Editing a nanobody against TusB

The target is the sulfurtransferase complex subunit TusB from Gammaproteobacteria.

Target sequence: MAVLHILSNPDAAASCLASMADGDALLILGDGAFALANLVPPERSGVIAQDALDRGIALSEGVDRLSYANFVEWVVAYRSSVSWT

Starting nanobody, numbered sequentially along the chain: QVQLVEYGGGSVQAGGYLRLSCVASGSTSSILAMGWYRQAPGKERELVASIDKDGDTYYADSVKGRFTISRDNAKNTVYLQMNSLKPEDTAVYYCAAFSFTGTVNPYWGQGTQVTVSS

The two are predicted to dock like this:
Amino acid sequence: MAVLHILSNPDAAASCLASMADGDALLILGDGAFALANLVPPERSGVIAQDALDRGIALSEGVDRLSYANFVEWVVAYRSSVSWT
Amino acid sequence: QVQLVEYGGGSVQAGGYLRLSCVASGSTSSILAMGWYRQAPGKERELVASIDKDGDTYYADSVKGRFTISRDNAKNTVYLQMNSLKPEDTAVYYCAAFSFTGTVNPYWGQGTQVTVSS
């Protein structure tokens, strides 16, 4: 039922958020981290911390700081995912 | 485009140990993380341990302190050292790799049986 939304293109952030249902999760990686400046994070949100740091992006409250090992955990926890590239 | 082969499964008495290995071949440069999953009869497949390209690891609570994941980048090989084995660890263990080239692409091995007798 719940879907994992994987955001790697910051230009897709508005479409991604508009498509999320209650209980869905947002996982931000790569260049998707640039969207953090202009997004109100959903209740269940995470970002690959190293990807944000590599890009000079400050990590905000309300978004979990993840490793790629944690990314694997999130992918397994949700039965389906949608990639926003 | 990624092939994974597991080695090292078998049968052991409770309290024993086993070491699994997983060799990755093919288009391995885009792999973000590799890990081990297990599936016991009548259960869903669960993540046991993972290691990512930056060396960060994850362990399920049920295996912390007993299992250790490690990587040999020169050989594209990931290992799972399983100590203090319990009958509850009995399962088919699958190696997994996850790549990202614009989409998440999971790859799975064929699995290796681990059986722990009490």

All structures and binding effects here were computed, and none has been tested experimentally.

1. The first trial changed the nanobody's Asp52 to Glu and Thr57 to Val, both in the binding loop CDR2. Predicted binding was weaker. One edit lengthened an acidic side chain and the other removed a hydroxyl, but neither design could be placed reliably on TusB, so contacts could not explain the difference. The starting design remained the baseline.

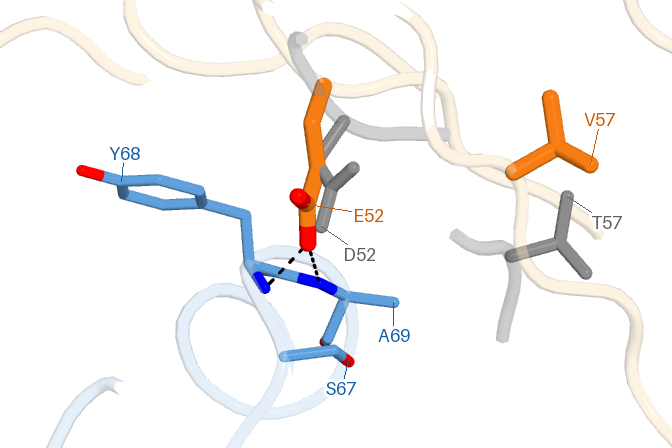
Asp52 to Glu and Thr57 to Val near target Ser67, Tyr68 and Ala69, with old side chains gray, new ones orange and target residues blue. These views use one predicted model apiece and draw its polar contacts as dashes; the text counts only contacts that most of the models share.

2. Ser50 to Leu and Asp54 to Tyr in CDR2, with Phe98 to Ile in CDR3, were predicted to boost binding. A well-defined complex appeared. Leu50 rested on the target's helical residues Ala69 and Val72, and Ile98 also met Val72. Tyr54 lay against target Gln50 and Tyr68 and hydrogen-bonded to target Asp51 and Asp54. Replacing an acid with a hydrogen-bond donor plausibly suited that acidic patch, though no edit was tested alone. All three entered the baseline.

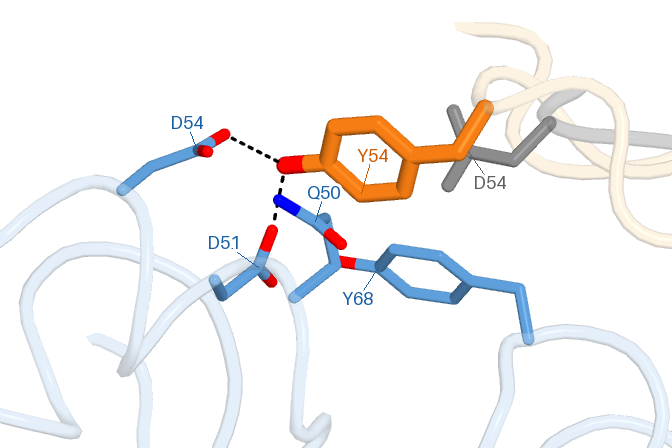
The nanobody's Asp54 to Tyr edit beside target Gln50, Asp51, Asp54 and Tyr68.

3. With Leu50 to Tyr, Tyr54 to Asn and Tyr58 to Lys, all in CDR2, predicted binding was much weaker. The nanobody no longer had a dependable placement. A tyrosine at 50 may have been too bulky against target Ala69 and Val72, and Asn54 lacked the ring and reach of tyrosine. Tyr58 had only grazed target Ala69 and Glu73. The edits were dropped.

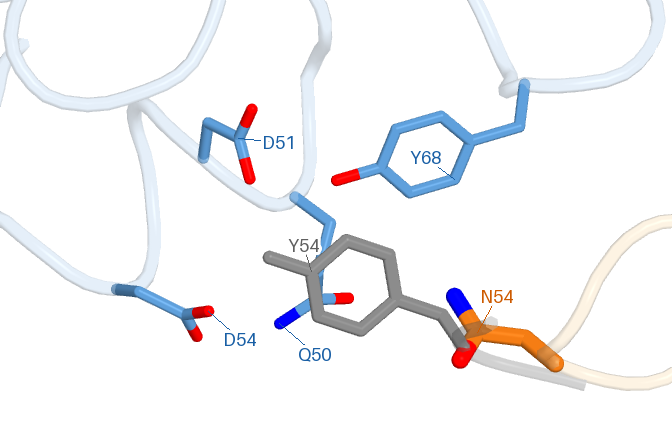
Tyr54 to Asn beside target Gln50, Asp51, Asp54 and Tyr68.

4. This trial combined Asp52 to Ile, Tyr54 to Phe and Asp56 to Gly. It was predicted to diminish binding sharply, and the baseline stood. No convincing complex emerged. Isoleucine could not replace Asp52's hydrogen bond to the backbone of target Tyr68, and phenylalanine lacked the hydroxyl suited to the target's aspartates. Either loss could have mattered, as could added loop flexibility from Gly56, where aspartate had only brushed target Ser67.

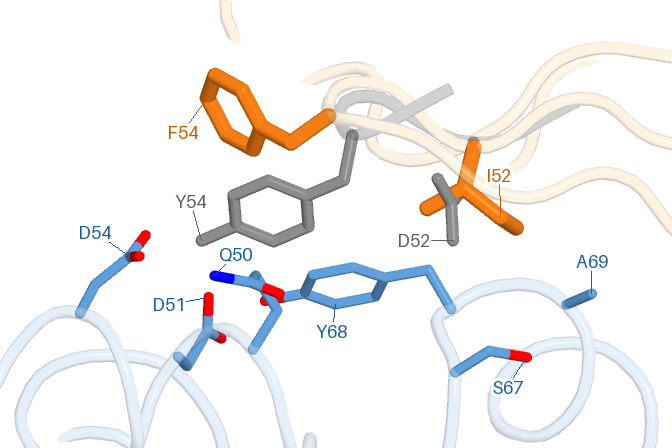
Tyr54 to Phe and Asp52 to Ile, laid onto the earlier design's pose, with target Gln50, Asp51, Asp54, Ser67, Tyr68 and Ala69.

5. On its own, Leu50 to Thr was predicted to be beneficial. Threonine kept leucine's contacts with target Ala69 and Val72 and added a hydrogen bond to the Ala69 backbone. The nanobody's framework residue Tyr37 now reached target Val72 and Val76, and Asp52 settled against Ala69. A compact side chain with both a hydroxyl and a methyl probably let the surfaces fit more closely. Thr50 joined the baseline.

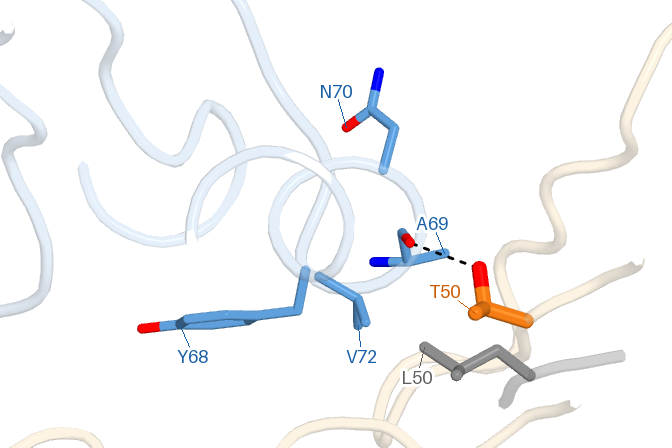
Leu50 to Thr with target Tyr68, Ala69, Asn70 and Val72.

6. Leu32 to Lys in CDR1 was paired with Tyr54 to Phe. Predicted binding fell steeply, and neither was kept. The model could no longer settle on a pose. Leu32 had lain against target Tyr68, a contact a charged side chain might make less well, and Phe54 could not maintain the hydrogen bond to target Asp51. Suspicion of Phe54 grew, but it again had company.

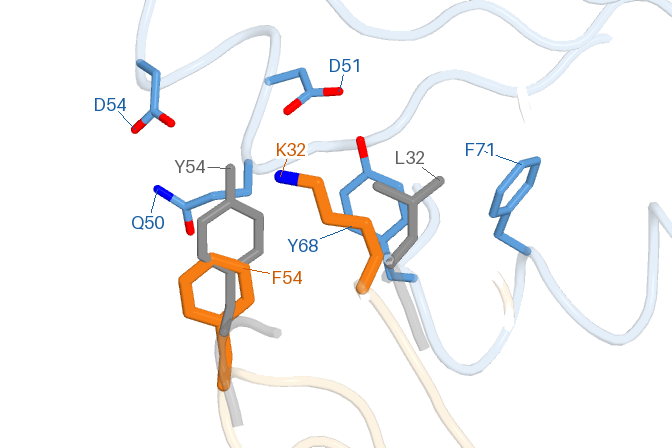
Tyr54 to Phe and Leu32 to Lys with target Gln50, Asp51, Asp54, Tyr68 and Phe71.

7. Leu32 to Pro and Ala33 to Leu in CDR1, plus Val104 to Ala in CDR3, were predicted to be strongly deleterious. The nanobody shifted on the target. Pro32 still touched target Tyr68, but Leu33 met Phe71 instead, and Ala104 lost valine's hydrophobic contacts with target Ile6, Phe71 and Val75. Thr50's hydrogen bond and Tyr37's packing also disappeared. New contacts, including a salt bridge from Lys53 to target Asp51, apparently did not compensate, and the baseline was unchanged.

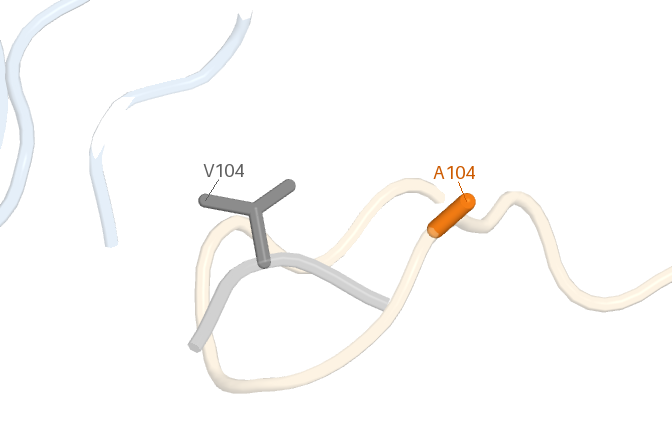
Val104 to Ala, with the old binder laid onto the new pose and no target residue close enough to draw.

8. Next came Thr50 to Ser and Ile51 to Pro in CDR2, with Pro106 to Asn in CDR3. Predicted binding was far weaker, so these were discarded. The variant had no trustworthy pose. Serine lacked threonine's methyl, and polar Asn106 replaced a residue that had rested on target Val75. Ile51 had hardly touched the target, but proline there could have distorted the backbone beside Asp52.

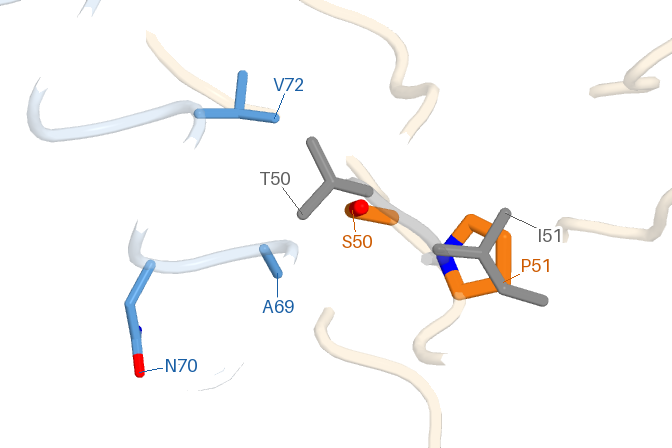
Thr50 to Ser and Ile51 to Pro near target Ala69, Asn70 and Val72.

9. Ala33 to Ile and, in CDR3, Phe100 to Asn were predicted to diminish binding greatly. Ile33 reached target Val72 as well as Tyr68, but Thr50 lost its hold on target Ala69, and Tyr37 left Val72, suggesting crowding. Asn100 only skimmed target Leu29, where the phenylalanine ring had packed. Despite new polar contacts, from Lys53 to target Asp51 and from Gly102's backbone to target Thr85, the baseline stayed ahead.

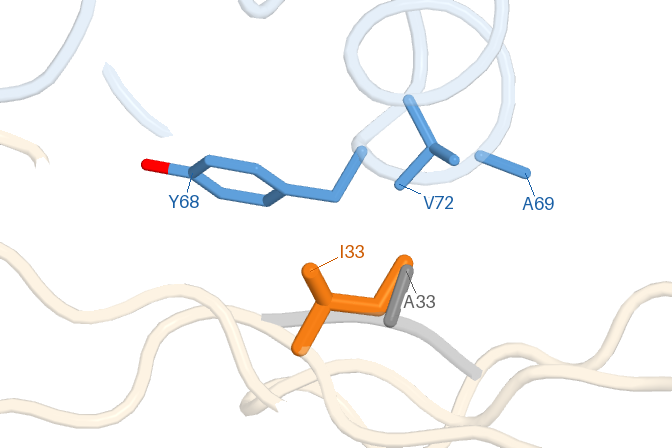
Ala33 to Ile with target Tyr68, Ala69 and Val72.

10. A single CDR2 edit, Thr57 to Ile, made predicted binding much weaker. Threonine had only glanced off target Ala69, and isoleucine made no lasting contact. The neighboring Tyr58, however, lost its packing on target Ala69 and Asn70. This suggested that Thr57 helped position the loop, and it was retained.

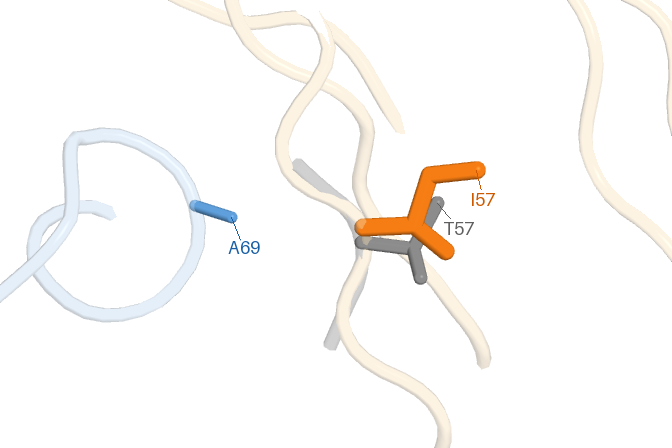
Thr57 to Ile near target Ala69.

11. For Lys53 to Leu and Tyr58 to Asp, both in CDR2, predicted binding was stronger. Leu53 lay against target Tyr68 as lysine had, offering the ring an uncharged, hydrophobic neighbor. Asp58 stayed on target Ala69 but gave up tyrosine's packing on Asn70. The contacts did not clearly account for the gain. Both edits were carried forward.

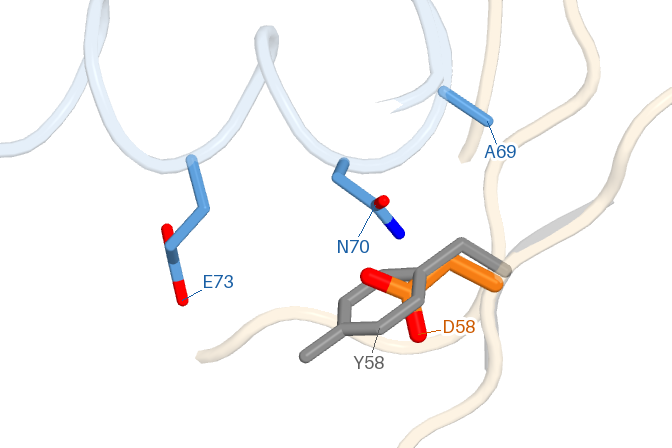
Tyr58 to Asp with target Ala69, Asn70 and Glu73.

12. Asp56 to Asn in CDR2 and Pro106 to Leu in CDR3 were together predicted to boost binding, and became part of the baseline. Asn56 preserved the contact with target Ser67 while removing a negative charge. Leu106 covered target Val76 in addition to Val75. That wider hydrophobic contact was a plausible contributor, although the two edits were not separated.

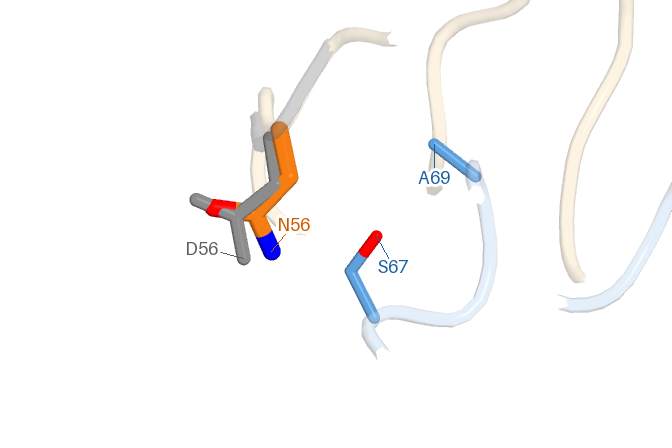
Asp56 to Asn with target Ser67 and Ala69.

13. The pairing of Ile51 to Leu in CDR2 with Thr103 to Gly in CDR3 was predicted to be beneficial. Leu51, like isoleucine, scarcely reached target Ala69, and Gly103 surrendered threonine's packing on target Ser83. Yet the backbone of Val104 now hydrogen-bonded to that strand residue, and Tyr54 regained its bond to target Asp51. Glycine may have given CDR3 room to approach the strand. Both edits were adopted.

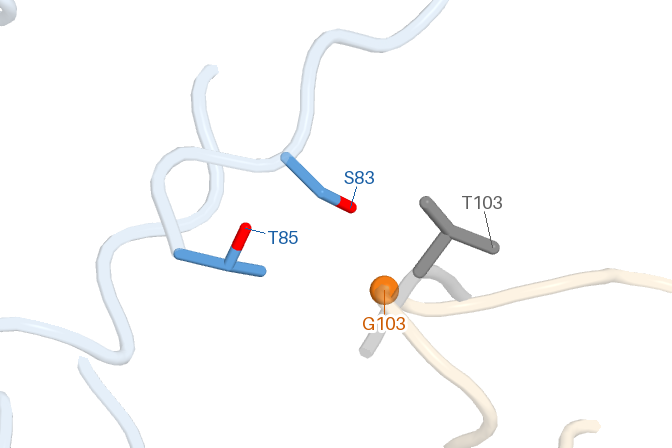
Thr103 to Gly with target Ser83 and Thr85.

14. Thr50 to Ser, Ile98 to Leu and Gly103 to Ile left predicted binding far weaker than the baseline's. Ser50 kept the hydrogen bond to target Ala69 but lost Val72, consistent with a packing role for threonine's methyl. Leu98 touched target Phe71, Val72 and Val75, just as isoleucine had. Ile103 made little contact, Val104's bond to target Ser83 vanished, and Asp58 came off Ala69. None of the edits was kept.

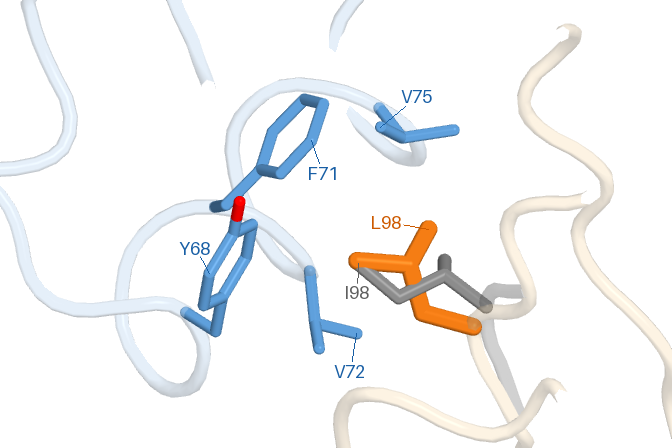
Ile98 to Leu with target Tyr68, Phe71, Val72 and Val75.

15. Asp52 to Thr, Val104 to Leu and Leu106 to Met were predicted to be highly deleterious and were set aside. The binding position became uncertain. Asp52 had hydrogen-bonded to the backbone of target Tyr68 and Ala69, which the shorter threonine might not manage. The CDR3 edits stayed hydrophobic but changed the shapes that had fitted target Ile6 and Phe71 at 104, and Val75 and Val76 at 106.

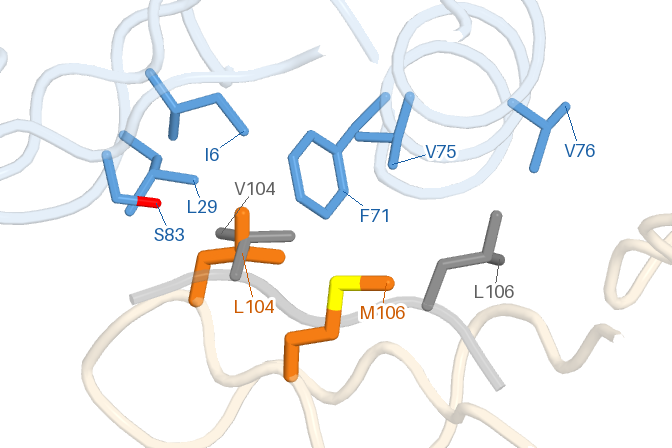
Val104 to Leu and Leu106 to Met with target Ile6, Leu29, Phe71, Val75, Val76 and Ser83.

16. Tested alone, Ile98 to Thr was predicted to diminish binding. Threonine still touched target Phe71, Val72 and Val75, but offered this nonpolar patch less surface and a hydroxyl, probably a poorer match. Framework Leu47 gained contact with target Glu73, while Ala33 left target Tyr68 and Tyr54 lost its bond to target Asp51. Ile98 stayed.

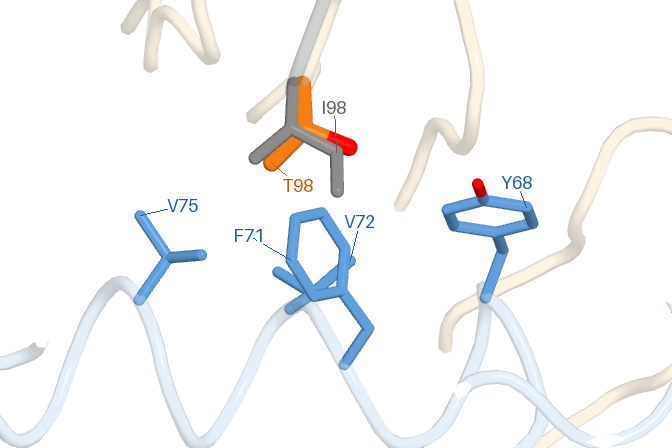
Ile98 to Thr with target Tyr68, Phe71, Val72 and Val75.

17. After Phe100 to Leu and Leu106 to Phe, predicted binding was much weaker. Leu100 held target Leu29 but lost Ser8, and Phe106, despite its size, held Val75 but lost Val76. Tyr54 gained a hydrogen bond to target Asp54, but those from Tyr37 to target Glu73 and from Thr50 to Ala69 broke. Shape seemed to matter beyond hydrophobicity alone, and the baseline was retained.

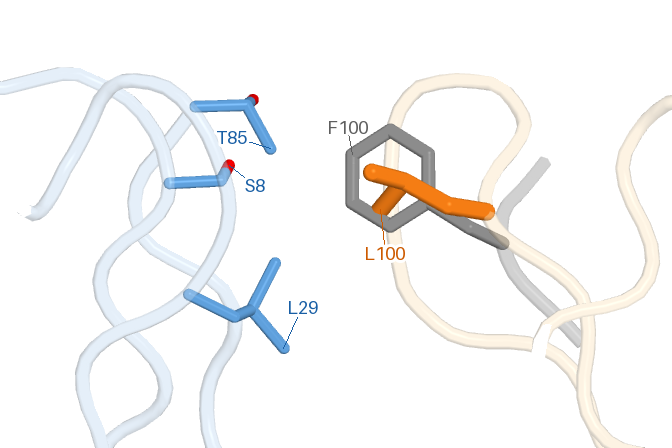
Phe100 to Leu with target Ser8, Leu29 and Thr85.

18. Leu53 to Phe with Gly103 to Asp was predicted to be deleterious. Phe53 simply took over the contact with target Tyr68. Asp103 hydrogen-bonded to target Ser83, and Tyr54 to target Asp54, but Val104's backbone bond to Ser83 was lost. That bond had also been absent with threonine or isoleucine at 103, hinting that a side chain there obstructed it. Neither edit was adopted.

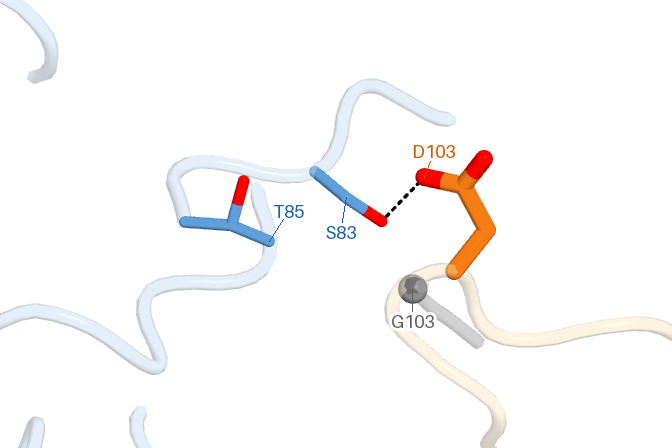
Gly103 to Asp with target Ser83 and Thr85.

The best design came from trial 13, with a confidently modeled interface and far stronger predicted binding than the start. It carried Thr50, Leu51, Leu53, Tyr54, Asn56, Asp58, Ile98, Gly103 and Leu106.

Final sequence: QVQLVEYGGGSVQAGGYLRLSCVASGSTSSILAMGWYRQAPGKERELVATLDLYGNTDYADSVKGRFTISRDNAKNTVYLQMNSLKPEDTAVYYCAAISFTGGVNLYWGQGTQVTVSS

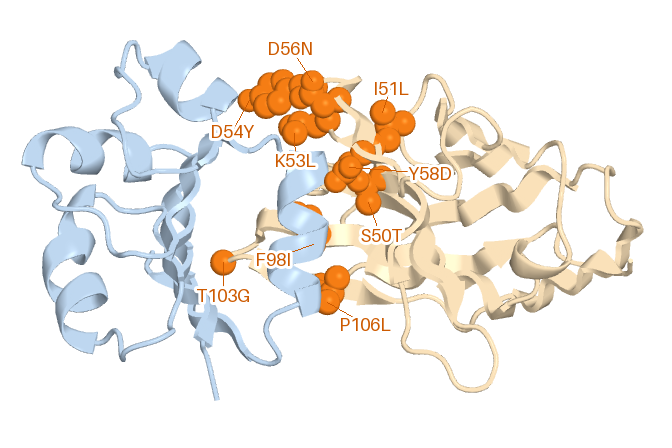
The whole final complex, with the target pale blue, the nanobody pale orange and side chains that differ from the start as orange spheres.

The predictions favored a binder that covered TusB's helix from Tyr68 to Val76 with closely fitting side chains. The nanobody's Leu32, Ala33 and Leu53 gathered around target Tyr68, while Ile98, Leu106 and framework Tyr37 and Trp108 covered the nonpolar face formed by Phe71, Val72, Val75 and Val76. Hydrophobic Val104 and aromatic Phe100 extended the interface to the target's strand residues Ile6 and Leu29, respectively.

They also favored well-placed polar groups: small, branched Thr50 and acidic Asp52 for the target backbone at Tyr68 and Ala69, Tyr54's hydroxyl for target Asp51, Asp58 for Asn70 and Tyr37 for Glu73. Glycine at 103 appeared to leave room for a backbone bond to target Ser83.

Single edits supported threonine over leucine at 50 and argued against isoleucine at 57 and threonine at 98. With less certainty, because the edits came in groups, the predictions disfavored added bulk at 33, replacing Asp52 or Tyr54, shrinking Phe100, resizing Val104 and putting a side chain back at 103.